# Side-chain changes in a nanobody against a RelE/StbE family toxin

The target is a RelE/StbE family addiction module toxin from Clostridia: MPNIIYTKKAKKSIQSLDIGVKDRVKDGIEKIPFGDIKKLQGYSNLYRLRIGDYRVIYQIEHDTIVIDAVLPRGEAYKGL

The starting nanobody, numbered sequentially, is: QVQLVESGGGMVQPGGSLRLSCAASGFTFSKYIMSWVRRAPGKGPEWVSTIWVEPSSTNYADSVKGRFTISRDNAKNTLYLQMNSLKPEDTALYYCAAFDDRTGDRHWGQGTQVTVSS

Backbone model:
């Protein structure tokens, strides 16, 4: 099983979600790299996974997935 | 020139086994994260399993854990799915998919049909 690490920023965002949205986000993260994924322009190894009205910002380092942020649609990502 | 070709599908009774293969060409297979995805009649795509690059970590959908085993042979450029204890709910068109986490490149096969019925 690949290792999944959440940053403090990502944990805070996820904790603030309604339980139904939180479950859908968790399901989508477990399926990475399956899903609606795009590489973020201007960053090395940074990706956006779309889940409904939300975007999961993540990196892949070897067999580790690092979840950087969970953002609503339209919110700009303020890089690492 | 990139090709992913699935094979090994067929008809099987409940409780039976099948082994799917996905032969890859036209890209550096060993550098791609590989997945199996299935599409049941009238339904959208459902993720089944993923095998990572190195170390080759694996992950499975809850519905197939303990019954399905994903593996890869980088020397043969081939991805496998061993499917045991098959159920009617496993009936679907099974696709392999390749993802390069450095470039974002993604490739799909055409699928192989698995039918589980009495």
């Amino acid at each position: 099983m690949p290792n999944i690490i959440y940053t403090k920023k990502a944990k805070k965002s996820i904790q603030s979600l309604d339980i139904g949205v939180k479950d859908r986000v968790k399901d989508g993260i477990e399926k990475i790299p399956f899903g609606d994924i795009k590489k973020l322009q201007g960053y090395s190894n940074l990706y956006r996974l779309r889940i409904g009205d939300y975007r999961v910002i993540y990196q892949i380092e070897h067999d580790t997935i690092v979840i950087d942020a969970v953002l609503p649609r339209g919110e700009a990502y303020k890089g690492l | 020139q990139v090709q992913l070709v699935e094979s090994g599908g067929g008809m099987v009774q409940p409780g039976g086994s099948l082994r799917l293969s996905c032969a890859a060409s036209g890209f550096t297979f060993s550098k791609y994260i590989m997945s199996w995805v299935r599409r049941a009649p009238g339904k959208g795509p459902e993720w089944v399993s993923t095998i990572w690059v190195e170390p080759s970590s694996t992950n499975y959908a809850d519905s197939v854990k303990g019954r399905f085993t994903i593996s890869r042979d980088n020397a043969k450029n081939t991805l496998y799915l061993q499917m045991n204890s098959l159920k009617p709910e496993d009936t679907a068109l099974y696709y392999c998919a390749a993802f390069d986490d450095r470039t974002g490149d993604r490739h799909w096969g055409q699928g192989t049909q698995v039918t589980v019925s009495s």

All structures here are computed models, and all binding outcomes are predictions rather than measurements.

## Trial 1

Would you expect I33M/N59M to loosen the nanobody's hold? Yes, the predicted hold loosens greatly. In the parent sequence, I33 in CDR1 rests on target P33, while N59 in CDR2 touches target M1 and hydrogen-bonds to the backbone of target E30. Methionine lacks that amide, which may matter, but the variant has no reliable pose to inspect.

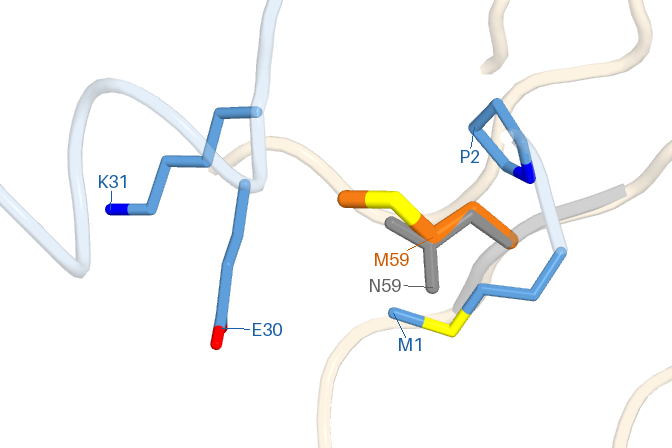
N59M laid onto the parent's pose, with the old side chain gray, the new one orange, and target M1, P2, E30 and K31 blue. Throughout, dashed lines are the polar contacts of just the one model drawn; the discussion ignores those that don't recur across predictions.

## Trial 2

What does I33Y/G104L do to binding? Predicted binding falls sharply. The changes enlarge both the residue against target P33 and a CDR3 glycine that grazes target Y47. Crowding is plausible, though no dependable complex emerges to show it.

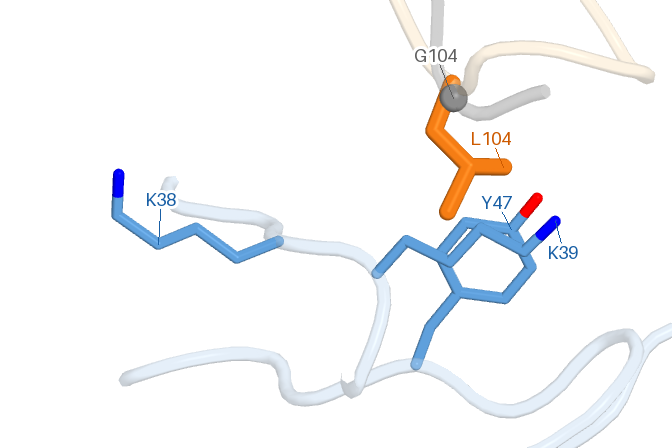
G104L laid onto the parent's pose, near target K38, K39 and Y47.

## Trial 3

How does R102H/G104Y stack up against the parent sequence? It is predicted to fall far behind. The parent's R102 makes a backbone hydrogen bond to target K39. The variant cannot be placed confidently; perhaps this stretch of CDR3 needs glycine's smallness or flexibility.

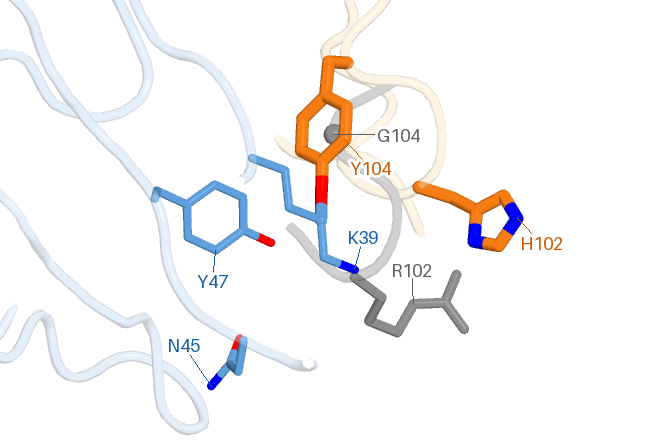
R102H/G104Y with target K39, N45 and Y47.

## Trial 4

With V53L/E54N, does the binder become less sticky? No, it is predicted to become stickier, and this becomes the parent sequence. Neither CDR2 position had a steady contact before. Now both make backbone hydrogen bonds to target D63, and L53 also leans on it. Binder P55 loses its contact with that aspartate, and R102 its bond to target K39. Removing a negative charge near an aspartate may help, though neither change is tested alone.

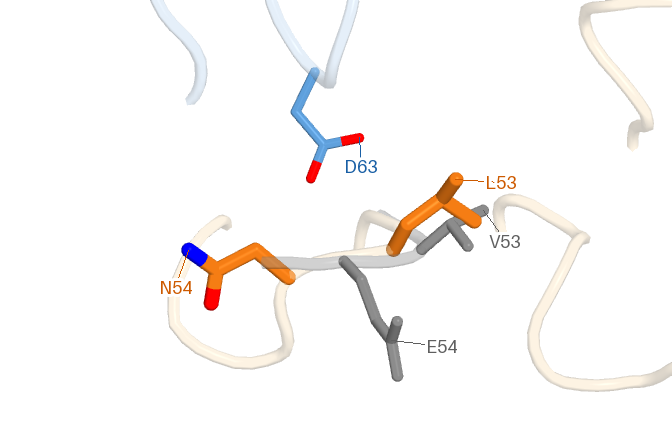
V53L/E54N with target D63.

## Trial 5

Does I33L/L53F/R106S hurt binding? Yes, severely in the prediction, which yields no trustworthy pose. The changes disturb three contacts at once: I33 against target P33, L53 against target D63, and the hydrogen bond from R106 in CDR3 to the target's P33 backbone. Serine may be too short to replace that bond.

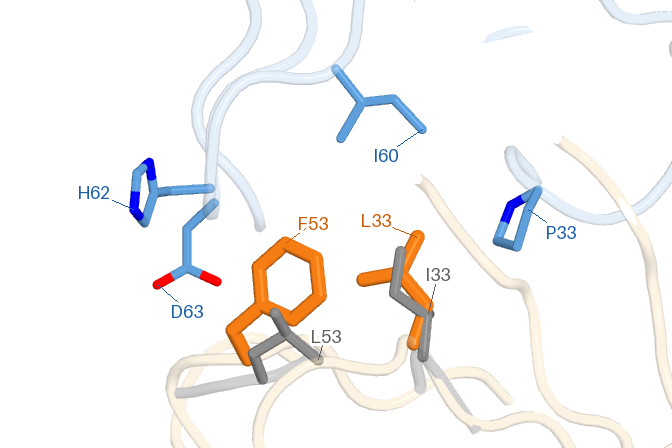
I33L/L53F with target P33, I60, H62 and D63.

## Trial 6

Would you expect D101V/G104R to weaken the grip? Yes, the modelled grip is far weaker. In the parent sequence, both CDR3 positions make backbone hydrogen bonds to target Y47, and D101 also touches target I60. A branched valine and a long arginine might distort this loop, but the variant's placement is uncertain.

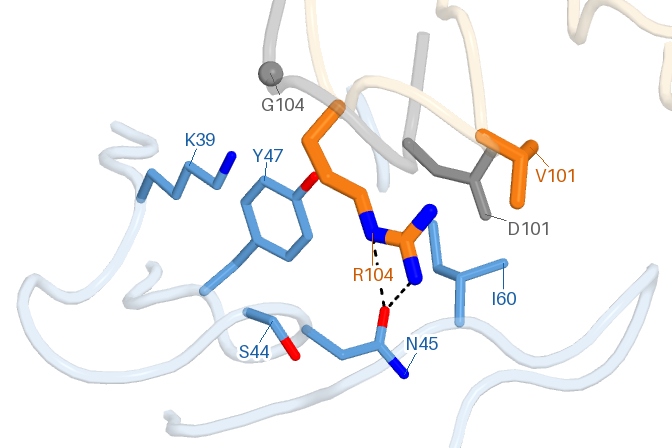
D101V/G104R with target K39, N45, Y47 and I60.

## Trial 7

Where does L53Y/T58I/T103Q stand against the parent sequence? Behind it in predicted binding. Y53 trades the bond and packing at target D63 for contact with target H62. Position 58 keeps its backbone pairing with target M1, and 103 stays peripheral. G104 loses its bond to target Y47, and new bonds to target K39 and G35 apparently do not repay these losses.

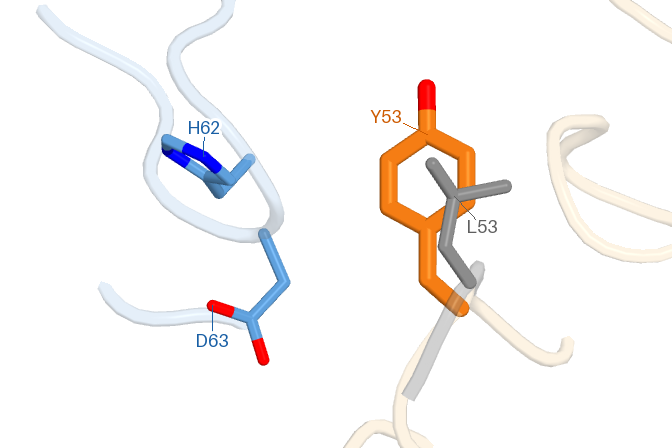
L53Y with target H62 and D63.

## Trial 8

Is the binder less sticky with W52V/F99W/G104W? Yes, it is predicted to be much less so, with no convincing pose. The parent's W52 in CDR2 spans target P2, I32, P33, I60, D63 and I65, a largely hydrophobic patch that valine probably cannot cover. The new tryptophans may also crowd target Y47, which F99 and G104 both contact.

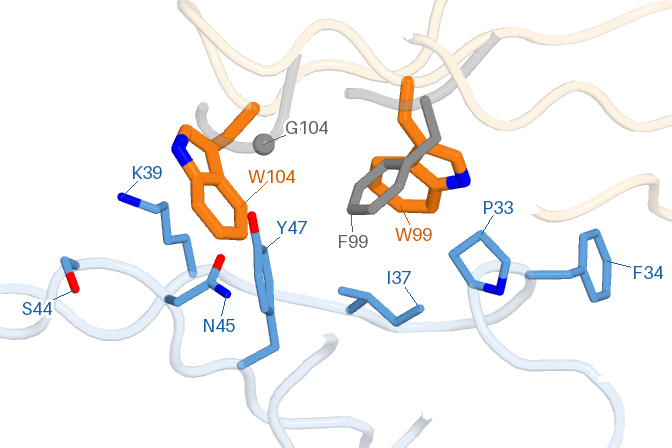
F99W/G104W laid onto the parent's pose, near target P33, I37, K39 and Y47.

## Trial 9

Does L53R/S57W/D101S harm binding? No, it improves predicted binding, and all three changes enter the parent sequence. R53 keeps the backbone bond to target D63, adds a salt bridge with it, and both touches and hydrogen-bonds to target H62. W57 lies against target M1, P2 and D63, which serine only brushed. S101 preserves the aspartate's contacts, and R106 gains packing against target I37. Which change matters most is unresolved.

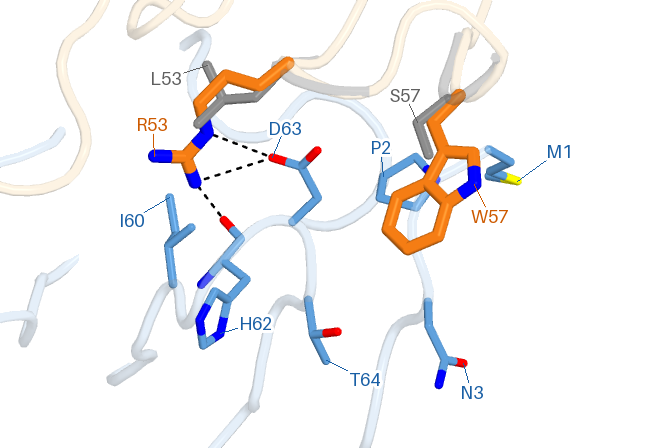
L53R/S57W with target M1, P2, H62 and D63.

## Trial 10

Should we expect W52T/T58D/N59F to loosen the hold? Yes, the computed hold is far looser, and no pose is reliable. Threonine offers little of the surface that W52 spreads over target P2, I60 and I65, and phenylalanine cannot make N59's bond to target E30. Either could contribute, as could a new charge where T58 pairs with target M1.

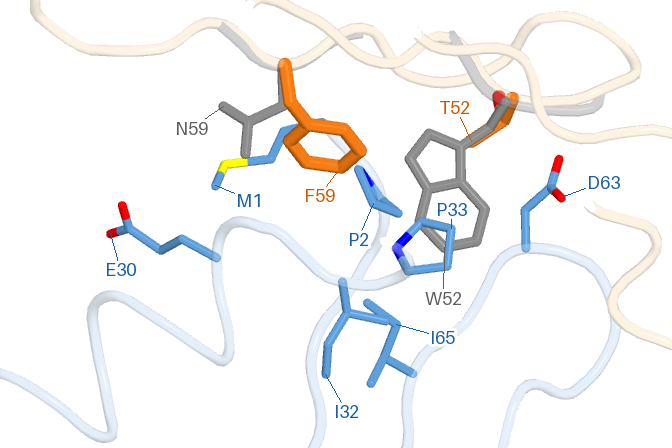
W52T/N59F laid onto the parent's pose, near target M1, P2, E30 and I65.

## Trial 11

What is the consequence of W52Y/R106Y? Predicted binding is greatly reduced. Y52 retains target P2 and bonds to the target's I32 backbone, but gives up target I60, D63 and I65. Y106 bonds to the backbones of target P33 and F34 while losing target I37. S101 also leaves target I60, and G104 loses its bond to target Y47, though R102 regains one to target K39. Extra hydrogen bonds seem a poor exchange for this packing.

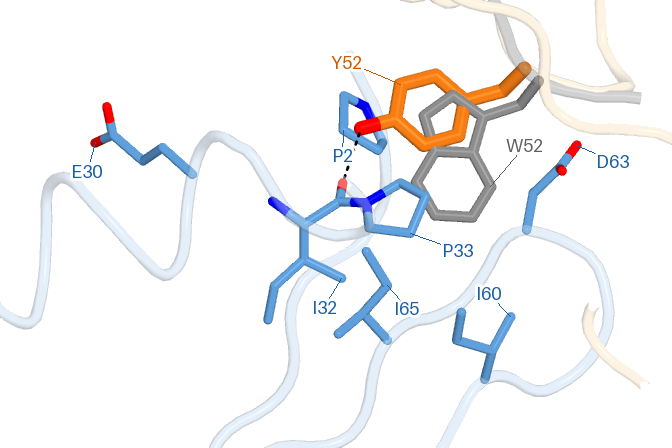
W52Y with target P2, I32, I60, D63 and I65.

## Trial 12

How does W52Y/W57L/T103S compare with the parent sequence? It trails in the prediction. Y52 again bonds to target I32 and loses target I60 and I65, suggesting that the smaller ring covers this patch poorly. L57 touches only target D63, and S103 remains marginal. R53 loses its salt bridge, and R106's bond moves from target P33 to G35.

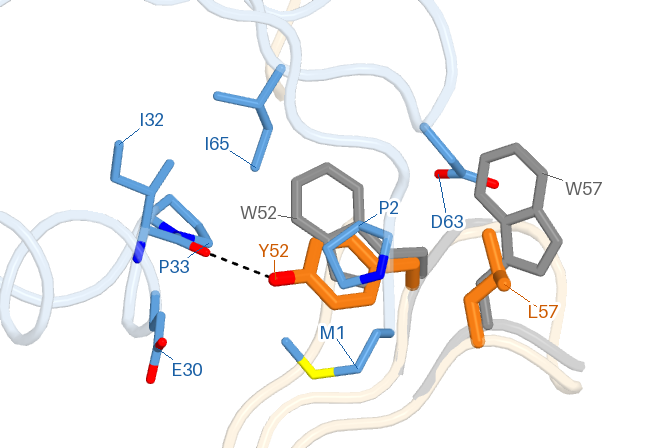
W52Y/W57L with target M1, P2, I32, D63 and I65.

## Trial 13

Does N54D/W57N/F99Y make the binder less sticky? Yes, its modelled binding drops. D54 keeps the backbone bond to target D63 but brings a like charge near it. N57 retains target M1 and P2 without packing on D63. Y99 keeps target P33 but loses target I37 and Y47, and R106 also leaves I37. Repulsion and thinner CDR3 packing are both plausible causes.

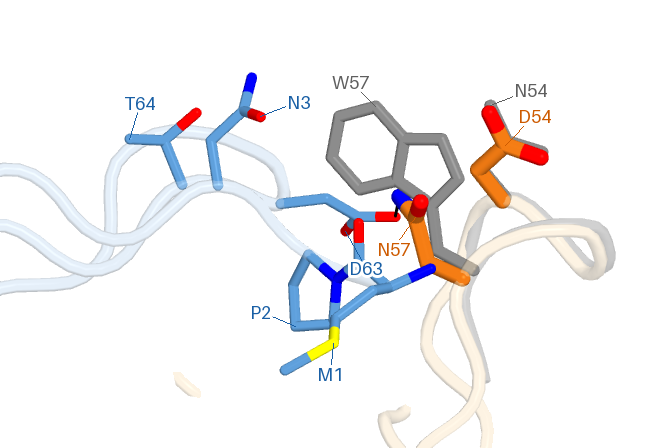
N54D/W57N with target M1, P2 and D63.

## Trial 14

Does W52Y/R53W/T103S hurt binding? Yes, the predicted loss is large, with no credible pose. T103 hardly meets the target, so suspicion falls on CDR2, where the broad ring at 52 shrinks and a bulky one replaces the arginine beside target H62 and D63.

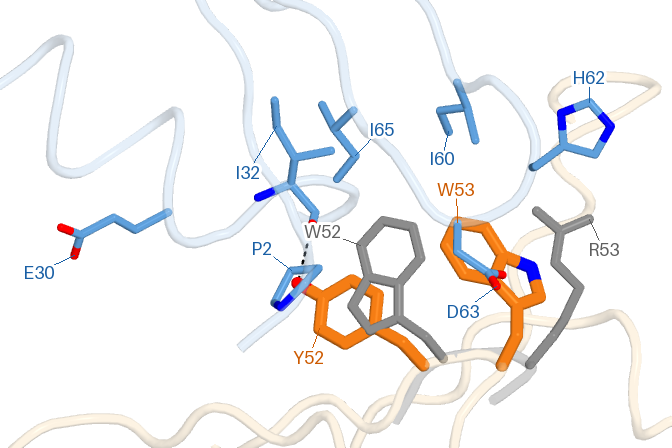
W52Y/R53W with target P2, I60, H62, D63 and I65.

## Trial 15

Would you expect R53L/R106Y to slacken the hold? Yes, it slackens in the model. L53 keeps the backbone bond to target D63 but loses the salt bridge and the contacts with target H62. Y106 engages target P33 and F34 while leaving target I37. Although W57 gains target N3, W52 loses target I60, so reduced hydrophobic packing may contribute.

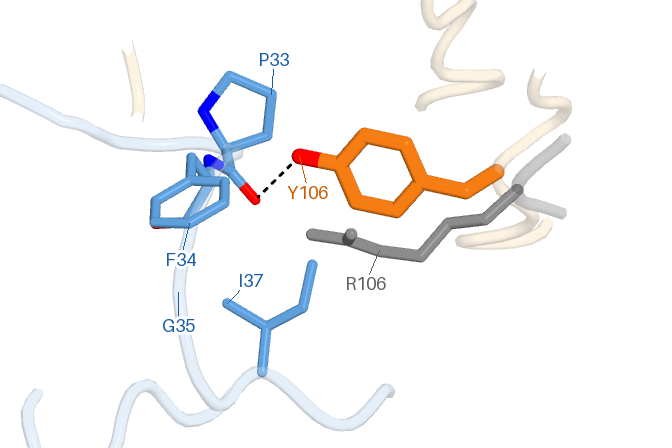
R106Y with target P33, F34, G35 and I37.

## Trial 16

What happens to binding with S56K/F99Y/R106G? It is predicted to drop steeply, and the pose becomes uncertain. S56 in CDR2 only skims target M1, whereas F99 and R106 both engage target P33 and I37. Adding a hydroxyl at this nonpolar surface while removing the arginine side chain may undo that grip.

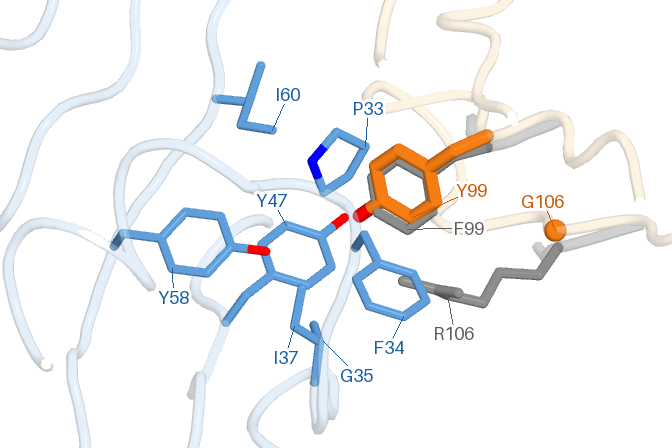
F99Y/R106G with target P33, F34, I37 and Y47.

## Trial 17

How does R53V/W57N fare against the parent sequence? It comes out ahead in predicted binding, and both changes are kept. V53 gives up the salt bridge and target H62, retaining only the backbone bond to target D63. N57 touches target M1 and replaces tryptophan's wider packing with a hydrogen bond to target D63. An amide suits that carboxylate, but the contacts alone do not fully explain the gain.

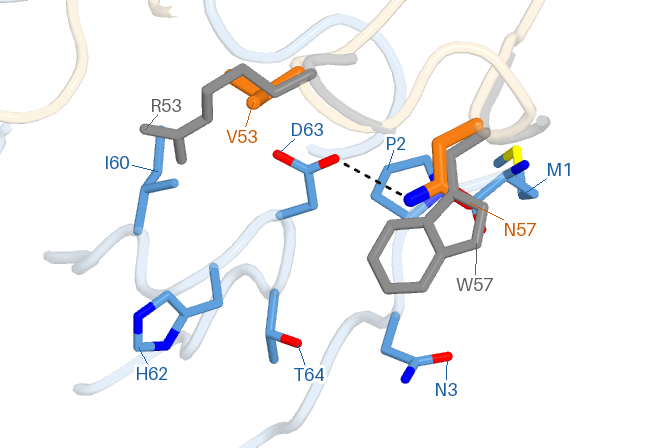
R53V/W57N with target M1, P2, H62 and D63.

## Trial 18

With N57G/S101N, is the binder less sticky? Yes, far less, by prediction. G57 loses the bond to target D63 and scarcely reaches target M1. N101 keeps serine's contacts with target Y47 and I60, while R106 slips off target I37. The missing side chain at 57 is a likely cause, though an effect of N101 cannot be excluded.

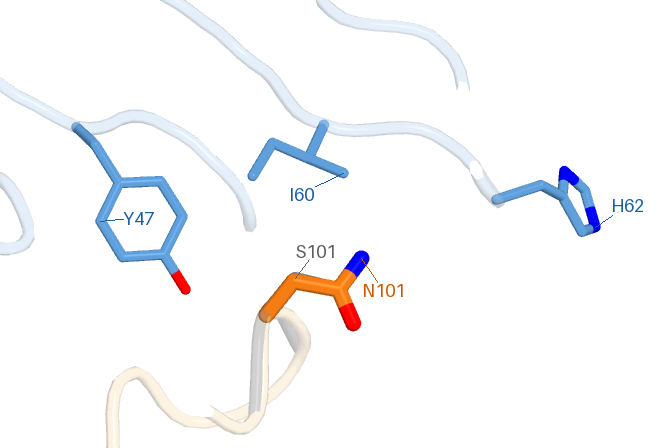
S101N with target Y47, I60 and H62.

## What does this target want from a binder?

The best design comes from trial 17: QVQLVESGGGMVQPGGSLRLSCAASGFTFSKYIMSWVRRAPGKGPEWVSTIWVNPSNTNYADSVKGRFTISRDNAKNTLYLQMNSLKPEDTALYYCAAFDSRTGDRHWGQGTQVTVSS

It differs from the start by E54N/S57N/D101S, since position 53 returns to valine. Its predicted binding is far better than the start's, with moderate confidence in the modelled interface.

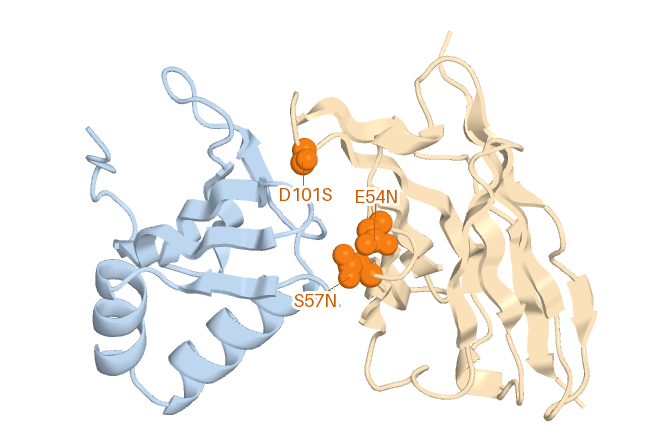
The whole final complex, with the target pale blue, the binder pale orange, and side chains that differ from the start as orange spheres.

The predictions favor a hydrophobic centre, with tryptophan at binder position 52 covering target P2, I32, P33, I60 and I65, and phenylalanine at 99 against target P33, I37 and Y47. Binder I33 also meets target P33, while framework V37 and W47, never varied here, cover target F34.

Around that centre they favor hydrogen bonds. Target D63 takes backbone bonds from binder V53 and a neutral N54, plus a bond from the N57 amide; a salt bridge is optional. Binder T58 and N59 hold target M1 and E30. In CDR3, small S101 and G104 make backbone bonds to target Y47, and the long R106 reaches both the target's P33 backbone and I37.

The predictions disfavor smaller residues at binder position 52, aromatics at 53, glycine at 57, bulk at 104, and the replacements tried for I33, N59, F99 and R106. Each of these comes alongside other changes, so each warning is an inference from combined variants.